User: A tryptophan sits on a loop at this site on NrdI, a Bacillaceae flavoprotein involved in class Ib ribonucleotide reductase assembly. How does an 84-residue minibinder meet it?

Target: MKIYYYSIAGNIRRFLANCQLDAELLNASTIAAEPFVLVTNTLGFGEVPAPVAAFLRNNHRHLVAVASSGNRNWADNFARSADLISEQYNVPIILKFEMEGTPEDAKYFTERVRCIDETYRVK

Starting binder: MSPGEKAVVANFVLRKKAYQSQLKESQKKREEVLAKIAKGPTKDNKQDLKELNDAIAQLKNMLANIGADKKQALAELREAERRQ

Backbone model:
Amino acid sequence: MKIYYYSIAGNIRRFLANCQLDAELLNASTIAAEPFVLVTNTLGFGEVPAPVAAFLRNNHRHLVAVASSGNRNWADNFARSADLISEQYNVPIILKFEMEGTPEDAKYFTERVRCIDETYRVK
Amino acid sequence: MSPGEKAVVANFVLRKKAYQSQLKESQKKREEVLAKIAKGPTKDNKQDLKELNDAIAQLKNMLANIGADKKQALAELREAERRQ
């Protein structure tokens, strides 16, 4: 299963380094040609980062699921980008995690991605 | 002002505070990363700087647009209330 990500201050980059998954840094011009999972930060007042929003506008047809990192100091807006994306594109949220996540977060995310990949690769 | 308009104004006060706080925190973290790069540049700390610069630019743009965004939210609310 392909992973596209956007990272702020290294959080998502370090999280995915612990997952041993095929992950690619996205930008607004990235083209997704196959089903993918998105991992992103939350920015501002719960917003989806602008490069992520632009990427999804052109590639949402291949979006399968989303995960988001946040800062629990923002309480009601913690990892809210995942909620916005899930609502807009009707996809499940795999995980919301804090900062770069825990080993347990990485294990859970990896197992969920593997299950989703089995759905798309094997009938 | 209507109760709805007061709620929108209050929301934008909180929104501005969040943007300003995150901008300050990101700029502080950027200074810390620059100090690490000065002691020894690595692929990881260079990428951290790039990500922080991008986040700072987004937050500055969000602050620059906050007045227009508030005006638009009030206009949409007034339109909705007019239909009632």
């Amino acid at each position: 299963m392909k992973i596209y990500y956007y990272s702020i201050a290294g959080n998502i980059r370090r999280f995915l380094a612990n997952c041993q998954l095929d992950a690619e840094l996205l930008n607004a011009s990235t083209i997704a040609a196959e089903p993918f999972v998105l991992v992103t930060n939350t920015l501002g007042f719960g917003e989806v980062p602008a490069p992520v929003a632009a990427f999804l506008r052109n590639n949402h047809r291949h979006l399968v699921a989303v995960a988001s990192s946040g800062n629990r100091n923002w309480a009601d807006n913690f990892a809210r980008s995942a909620d916005l994306i899930s609502e807009q594109y009707n996809v499940p949220i795999i995980l919301k995690f804090e900062m770069e996540g825990t080993p347990e977060d990485a294990k859970y995310f990896t197992e969920r991605v593997r299950c989703i990949d089995e759905t798309y690769r094997v009938k | 002002m209507s109760p709805g308009e007061k709620a929108v104004v209050a929301n934008f006060v909180l929104r501005k505070k969040a943007y300003q706080s995150q901008l300050k925190e990101s700029q502080k973290k950027r200074e810390e990363v620059l100090a690490k790069i000065a002691k020894g540049p690595t692929k990881d700390n260079k990428q951290d700087l790039k990500e922080l610069n991008d986040a700072i630019a987004q937050l500055k743009n969000m602050l620059a647009n906050i007045g227009a965004d508030k005006k638009q939210a009030l206009a949409e609310l007034r339109e909705a209330e007019r239909r009632q």

Reply: The binder's first helix lies against that residue, Trp74, and the target's loop from Leu43 to Glu47. Its second helix crosses the target's Tyr6 to Gly10 and reaches Arg13. All structures and binding outcomes here are computed, not measured. Each round is compared with the parent, the best design so far.

User: What does A18F do in the binder's first helix?

Reply: The modelled interaction gets weaker. Ala18 rests against the target's Trp74, and phenylalanine keeps that contact while adding Phe45. The extra contact doesn't explain the loss, though the ring may be too bulky here.

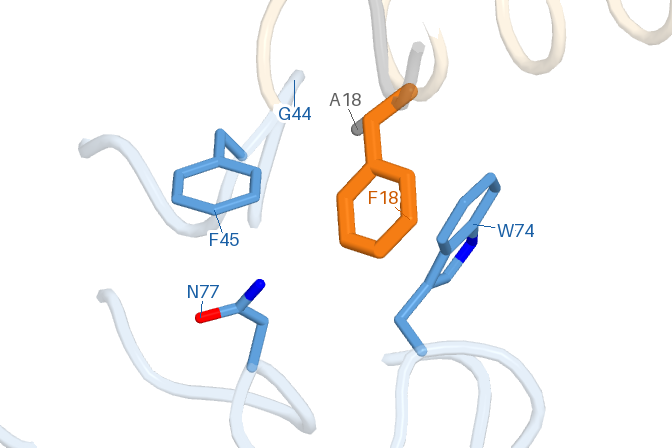
A18F near the target's Phe45 and Trp74, with the old side chain gray, the new one orange and target residues blue. These views use one predicted model apiece and draw its polar contacts as dashes; only those that persist from model to model count as bonds in the text.

User: And R15E, on the same helix?

Reply: Predicted binding is much weaker, with no reliable placement of the binder. Arg15 lies against the target's Phe45 and forms a salt bridge with Glu47. Glutamate probably turns that attraction into repulsion.

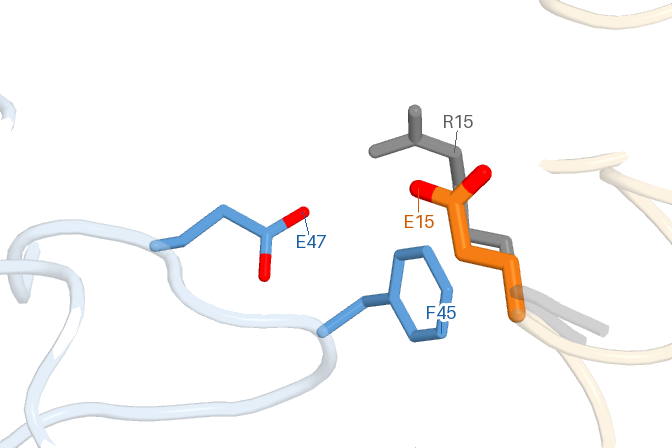
R15E beside the target's Phe45 and Glu47.

User: What about A18L, Y19M, D54Q and L59V together?

Reply: They weaken the modelled interaction greatly, leaving the binding position uncertain. Methionine cannot reproduce Tyr19's hydrogen bond to the target's Glu47, and valine shortens the side chain that meets Leu43. No single change can be blamed.

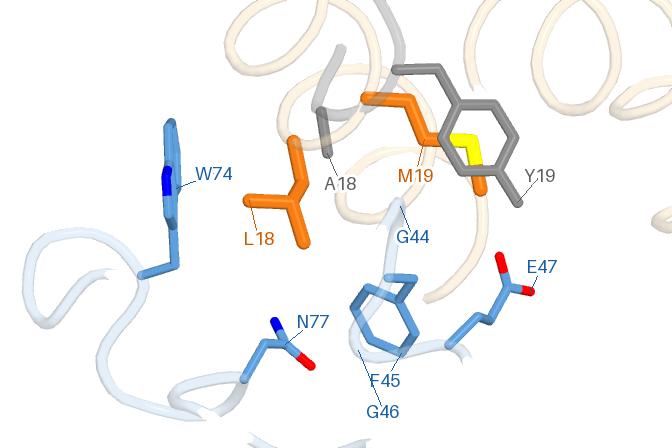
A18L and Y19M near the target's Phe45, Glu47 and Trp74.

User: How does E51A fare in the second helix?

Reply: The modelled interaction gets much stronger, and this becomes the parent. Glu51 hydrogen-bonds to the target's Ser7 and the backbone of Ala9 and Gly10, and pairs with Arg13. Alanine gives up those polar links and nestles against Tyr6 and Ile8, while the binder's Gln47 gains contact with the target's Leu25. A small side chain may let the helix sit better and avoid the cost of burying a charge.

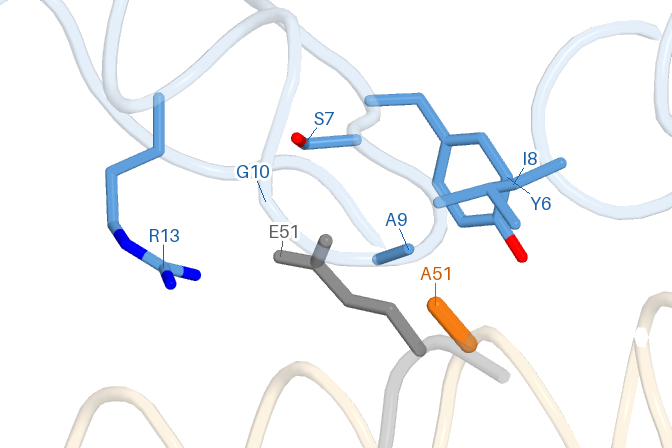
E51A among the target's Tyr6, Ile8, Gly10 and Arg13.

User: What happens with A18N?

Reply: Predicted binding weakens. Asparagine keeps the target's Trp74 contact and adds a backbone hydrogen bond to Phe45, while the binder's Asp54 loses touch with the target's Pro51. Since phenylalanine also falls short, this spot seems to prefer something small.

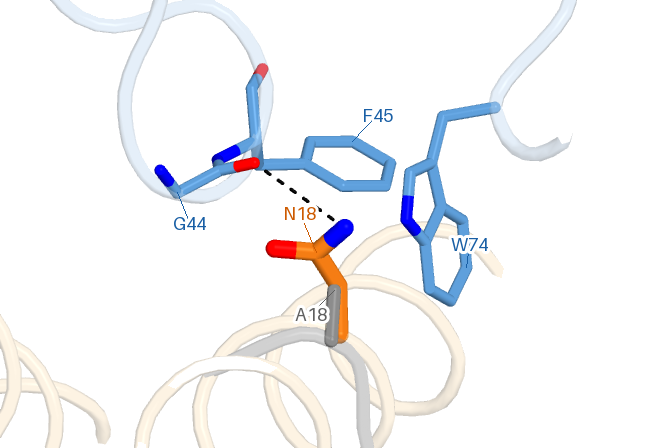
A18N beside the target's Phe45 and Trp74.

User: And A51I?

Reply: A large drop in predicted binding follows. Isoleucine still meets the target's Tyr6 and Ile8 and also reaches Leu25, but the contact with the target's Pro51 disappears. Its branched bulk may shift the helix.

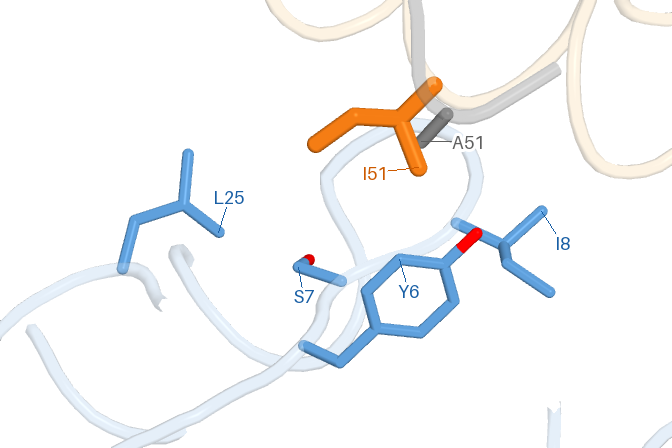
A51I among the target's Tyr6, Ile8 and Leu25.

User: What do N11V, Q22V, K29T and Q58V do?

Reply: The modelled interaction becomes far weaker, and no dependable complex emerges. Gln22 hydrogen-bonds to the target's backbone at Gly44, and Gln58 at Val48 and Ala50. Valine side chains cannot do this, a plausible but unisolated cause.

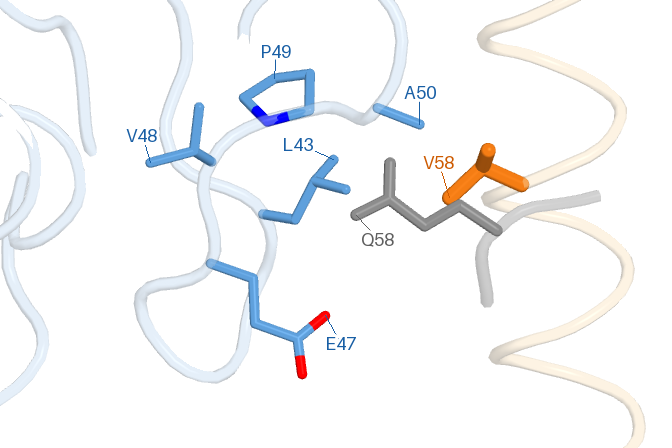
Q58V near the target's Leu43, Val48, Pro49 and Ala50.

User: How about R15E, Y19H, D48S and L52M?

Reply: Predicted binding falls sharply, without a trustworthy pose. The set removes Arg15's salt bridge to the target's Glu47 and Asp48's to Arg13. R15E is damaging alone, so this says little about the others.

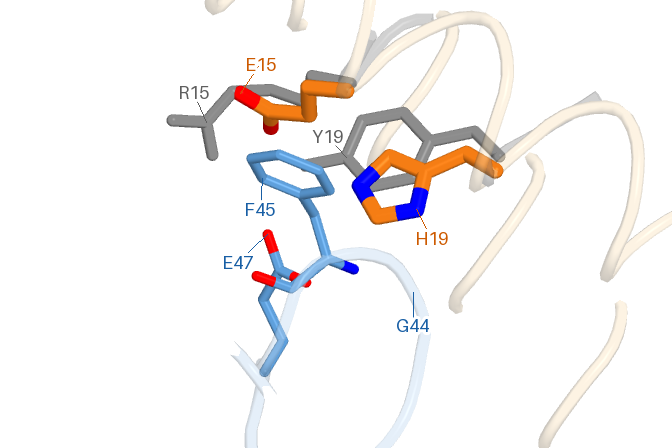
Y19H and R15E, laid onto the earlier design's pose, near the target's Phe45 and Glu47.

User: And Q22A, Q47K, A55G and L59F?

Reply: This set makes the modelled interaction much weaker, and the binder's placement is unclear. Alanine cannot keep Gln22's hydrogen bond to the target's Gly44. Glycine removes the methyl group touching Ile8 and may loosen the helix, but the effects can't be separated.

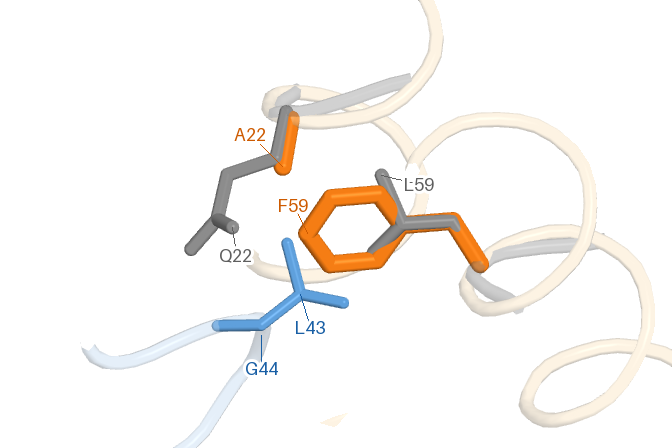
L59F and Q22A, laid onto the earlier design's pose, near the target's Leu43 and Gly44.

User: What does D48E do in the second helix?

Reply: It weakens predicted binding greatly. Asp48 touches the target's Ala9, hydrogen-bonds to the Gly10 backbone and pairs with Arg13. Glutamate only grazes Ile8 and Ala9, suggesting that the same charge on a longer side chain misses its partners.

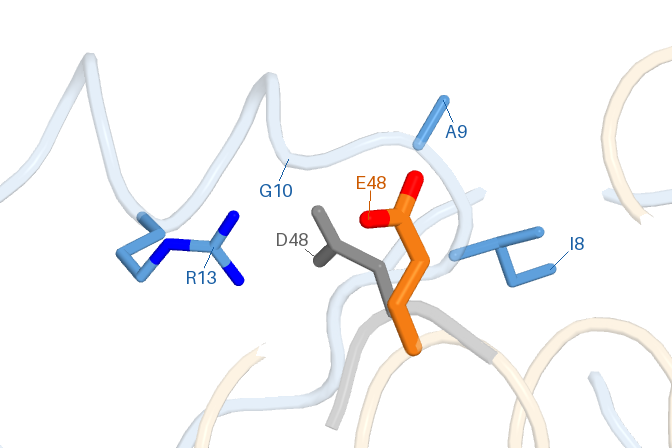
D48E near the target's Ile8, Ala9, Gly10 and Arg13.

User: And A55L, further along?

Reply: The modelled interaction is far weaker, with no convincing docked arrangement. Ala55 sits against the target's Ile8, where there is probably no room for leucine.

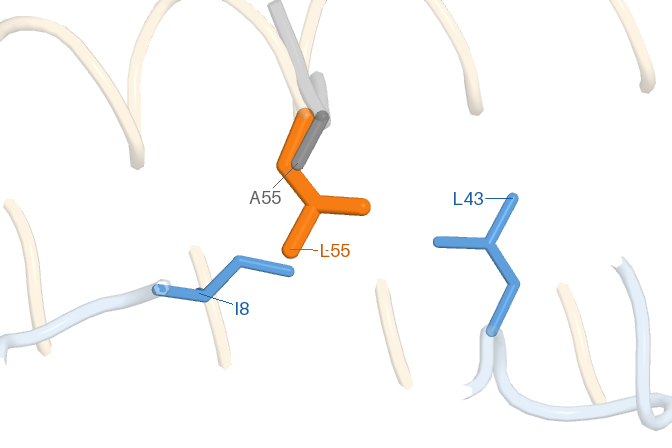
A55L beside the target's Ile8 and Leu43.

User: What comes of D48W?

Reply: Much weaker predicted binding. Tryptophan lies against the target's Gly10 and Arg13 and hydrogen-bonds to the Ile8 backbone, but the salt bridge is gone. The binder's Lys29 also approaches the like-charged target Arg14. Position 48 appears to need both aspartate's charge and its length.

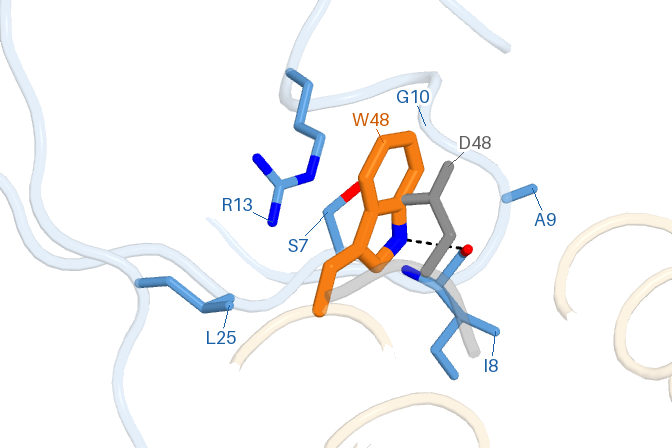
D48W near the target's Ile8, Gly10 and Arg13.

User: What about D54E?

Reply: The modelled interaction gets stronger, and the change is carried forward. In the parent, Asp54 touches the target's Pro51. Glutamate keeps that contact and adds a hydrogen bond to Tyr6, probably through its longer reach.

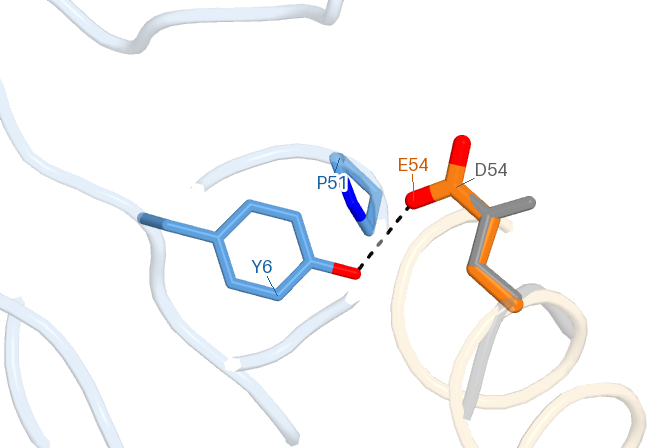
D54E beside the target's Tyr6 and Pro51.

User: And Q22H, in the first helix?

Reply: Predicted binding is about the same, so the parent stays. Histidine preserves glutamine's hydrogen bond to the target's Gly44 backbone and adds contact with Leu43. Either side chain seems able to serve this loop.

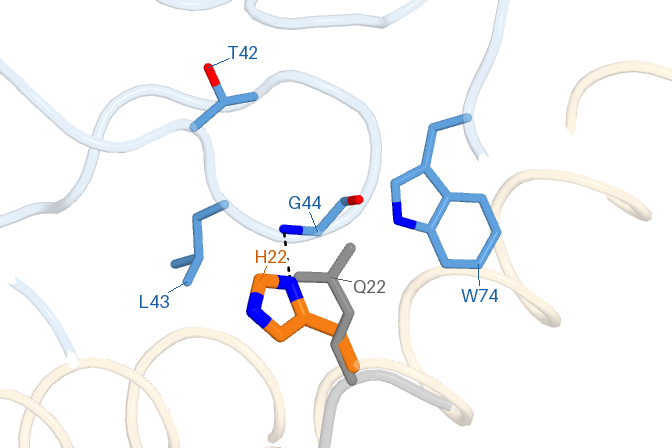
Q22H near the target's Leu43 and Gly44.

User: How do K17E, L52I, E54D and Q58R fare?

Reply: They leave the modelled interaction much weaker and the pose unresolved. E54D reverses the lengthening that reaches the target's Tyr6, and arginine may fit poorly where Gln58 bonds to the Val48 and Ala50 backbone. Each change's share is unknown.

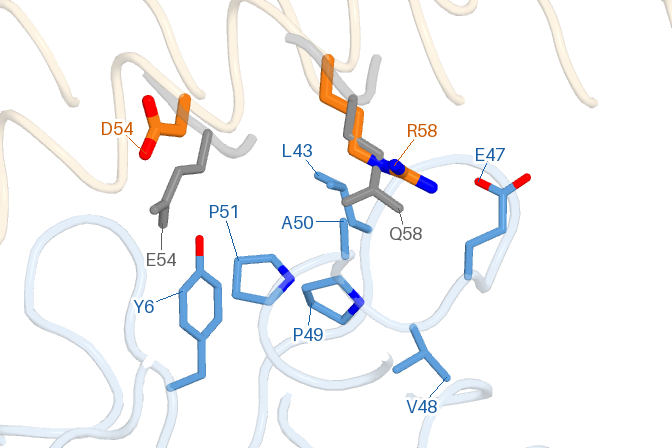
Q58R and E54D near the target's Tyr6, Val48, Ala50 and Pro51.

User: And Y19R, V33T, A51E and E54D?

Reply: Predicted binding drops steeply. Arg19 forms a salt bridge with the target's Glu47 but loses tyrosine's contact with Phe45, and Thr33 stays off the interface. Glu51 regains its polar network, while Asp54 reaches Tyr6 but not Pro51. Undoing both earlier gains probably accounts for much of the loss.

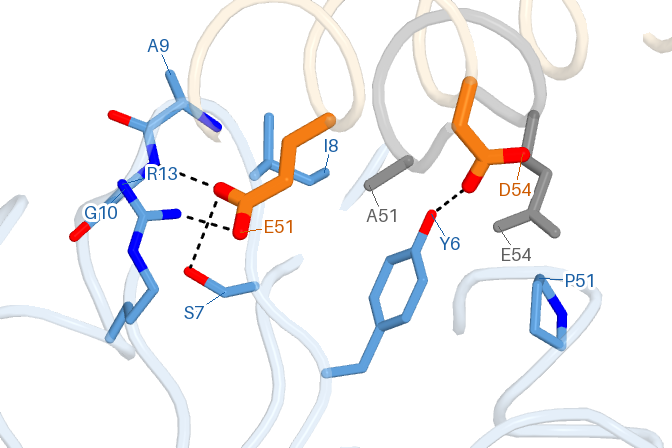
A51E and E54D near the target's Tyr6, Ile8, Arg13 and Pro51.

User: What does S26L do?

Reply: The modelled interaction is essentially unchanged, and the parent stays. Ser26 has no consistent partner, and leucine only brushes the target's Ile8 and Leu43, probably too lightly to matter.

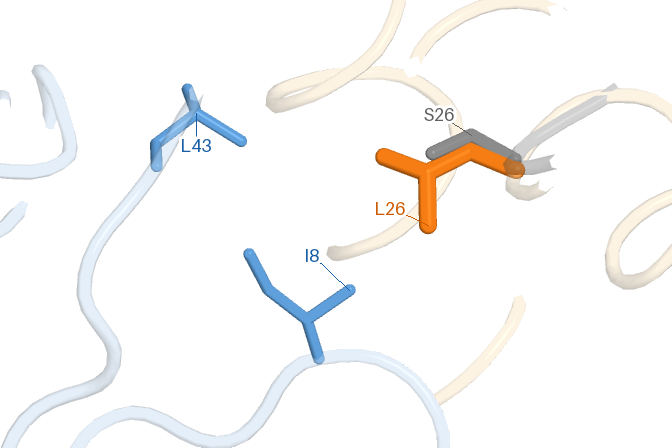
S26L near the target's Ile8 and Leu43.

User: What about L14K, S21W, Q22H and S26L together?

Reply: The modelled interaction strengthens, and all four are kept. Trp21 rests against the target's Trp74, which serine only grazes, and Lys14 retains leucine's contact with Phe45. His22 and Leu26 make the contacts they make individually, when neither helps. The tryptophan pairing is a plausible source of the gain, but neither S21W nor L14K is tested alone.

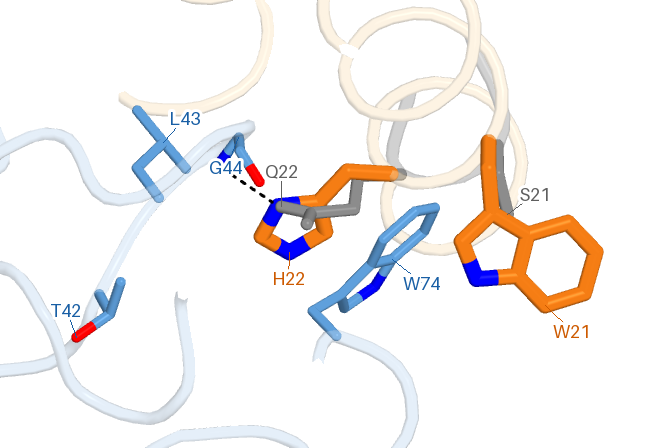
Q22H and S21W near the target's Leu43, Gly44 and Trp74.

User: Which design is best overall?

Reply: That last one, carrying L14K, S21W, Q22H, S26L, E51A and D54E. Its interface is confidently modelled, and its predicted binding is much stronger than the starting design's.

Final binder: MSPGEKAVVANFVKRKKAYQWHLKELQKKREEVLAKIAKGPTKDNKQDLKALNEAIAQLKNMLANIGADKKQALAELREAERRQ

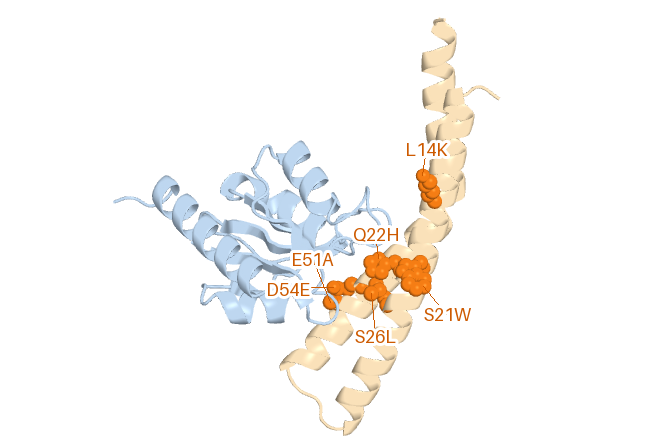
The final complex, with the target pale blue, the binder pale orange and side chains that differ from the start as orange spheres.

User: So what does this target want from a binder?

Reply: On the first helix, the predictions favor Arg15 facing the target's Glu47 and a small Ala18 beside Phe45 and Trp74. The best design also has Tyr19 against that loop, a hydrogen-bonding residue at 22 for the Gly44 backbone and, with less certain benefit, Trp21 against Trp74.

On the second helix, they favor alanine at 51 and 55 against the target's Ile8, a short Asp48 for Gly10 and Arg13, and a longer Glu54 for Tyr6. Gln58 and Leu59 cover the target's Leu43, though neither is tested alone.

The predictions argue against an acid at binder position 15 or 51, larger side chains at 18, 51 or 55, and anything longer at 48. Here, extra contacts often seem to count for less than a close fit.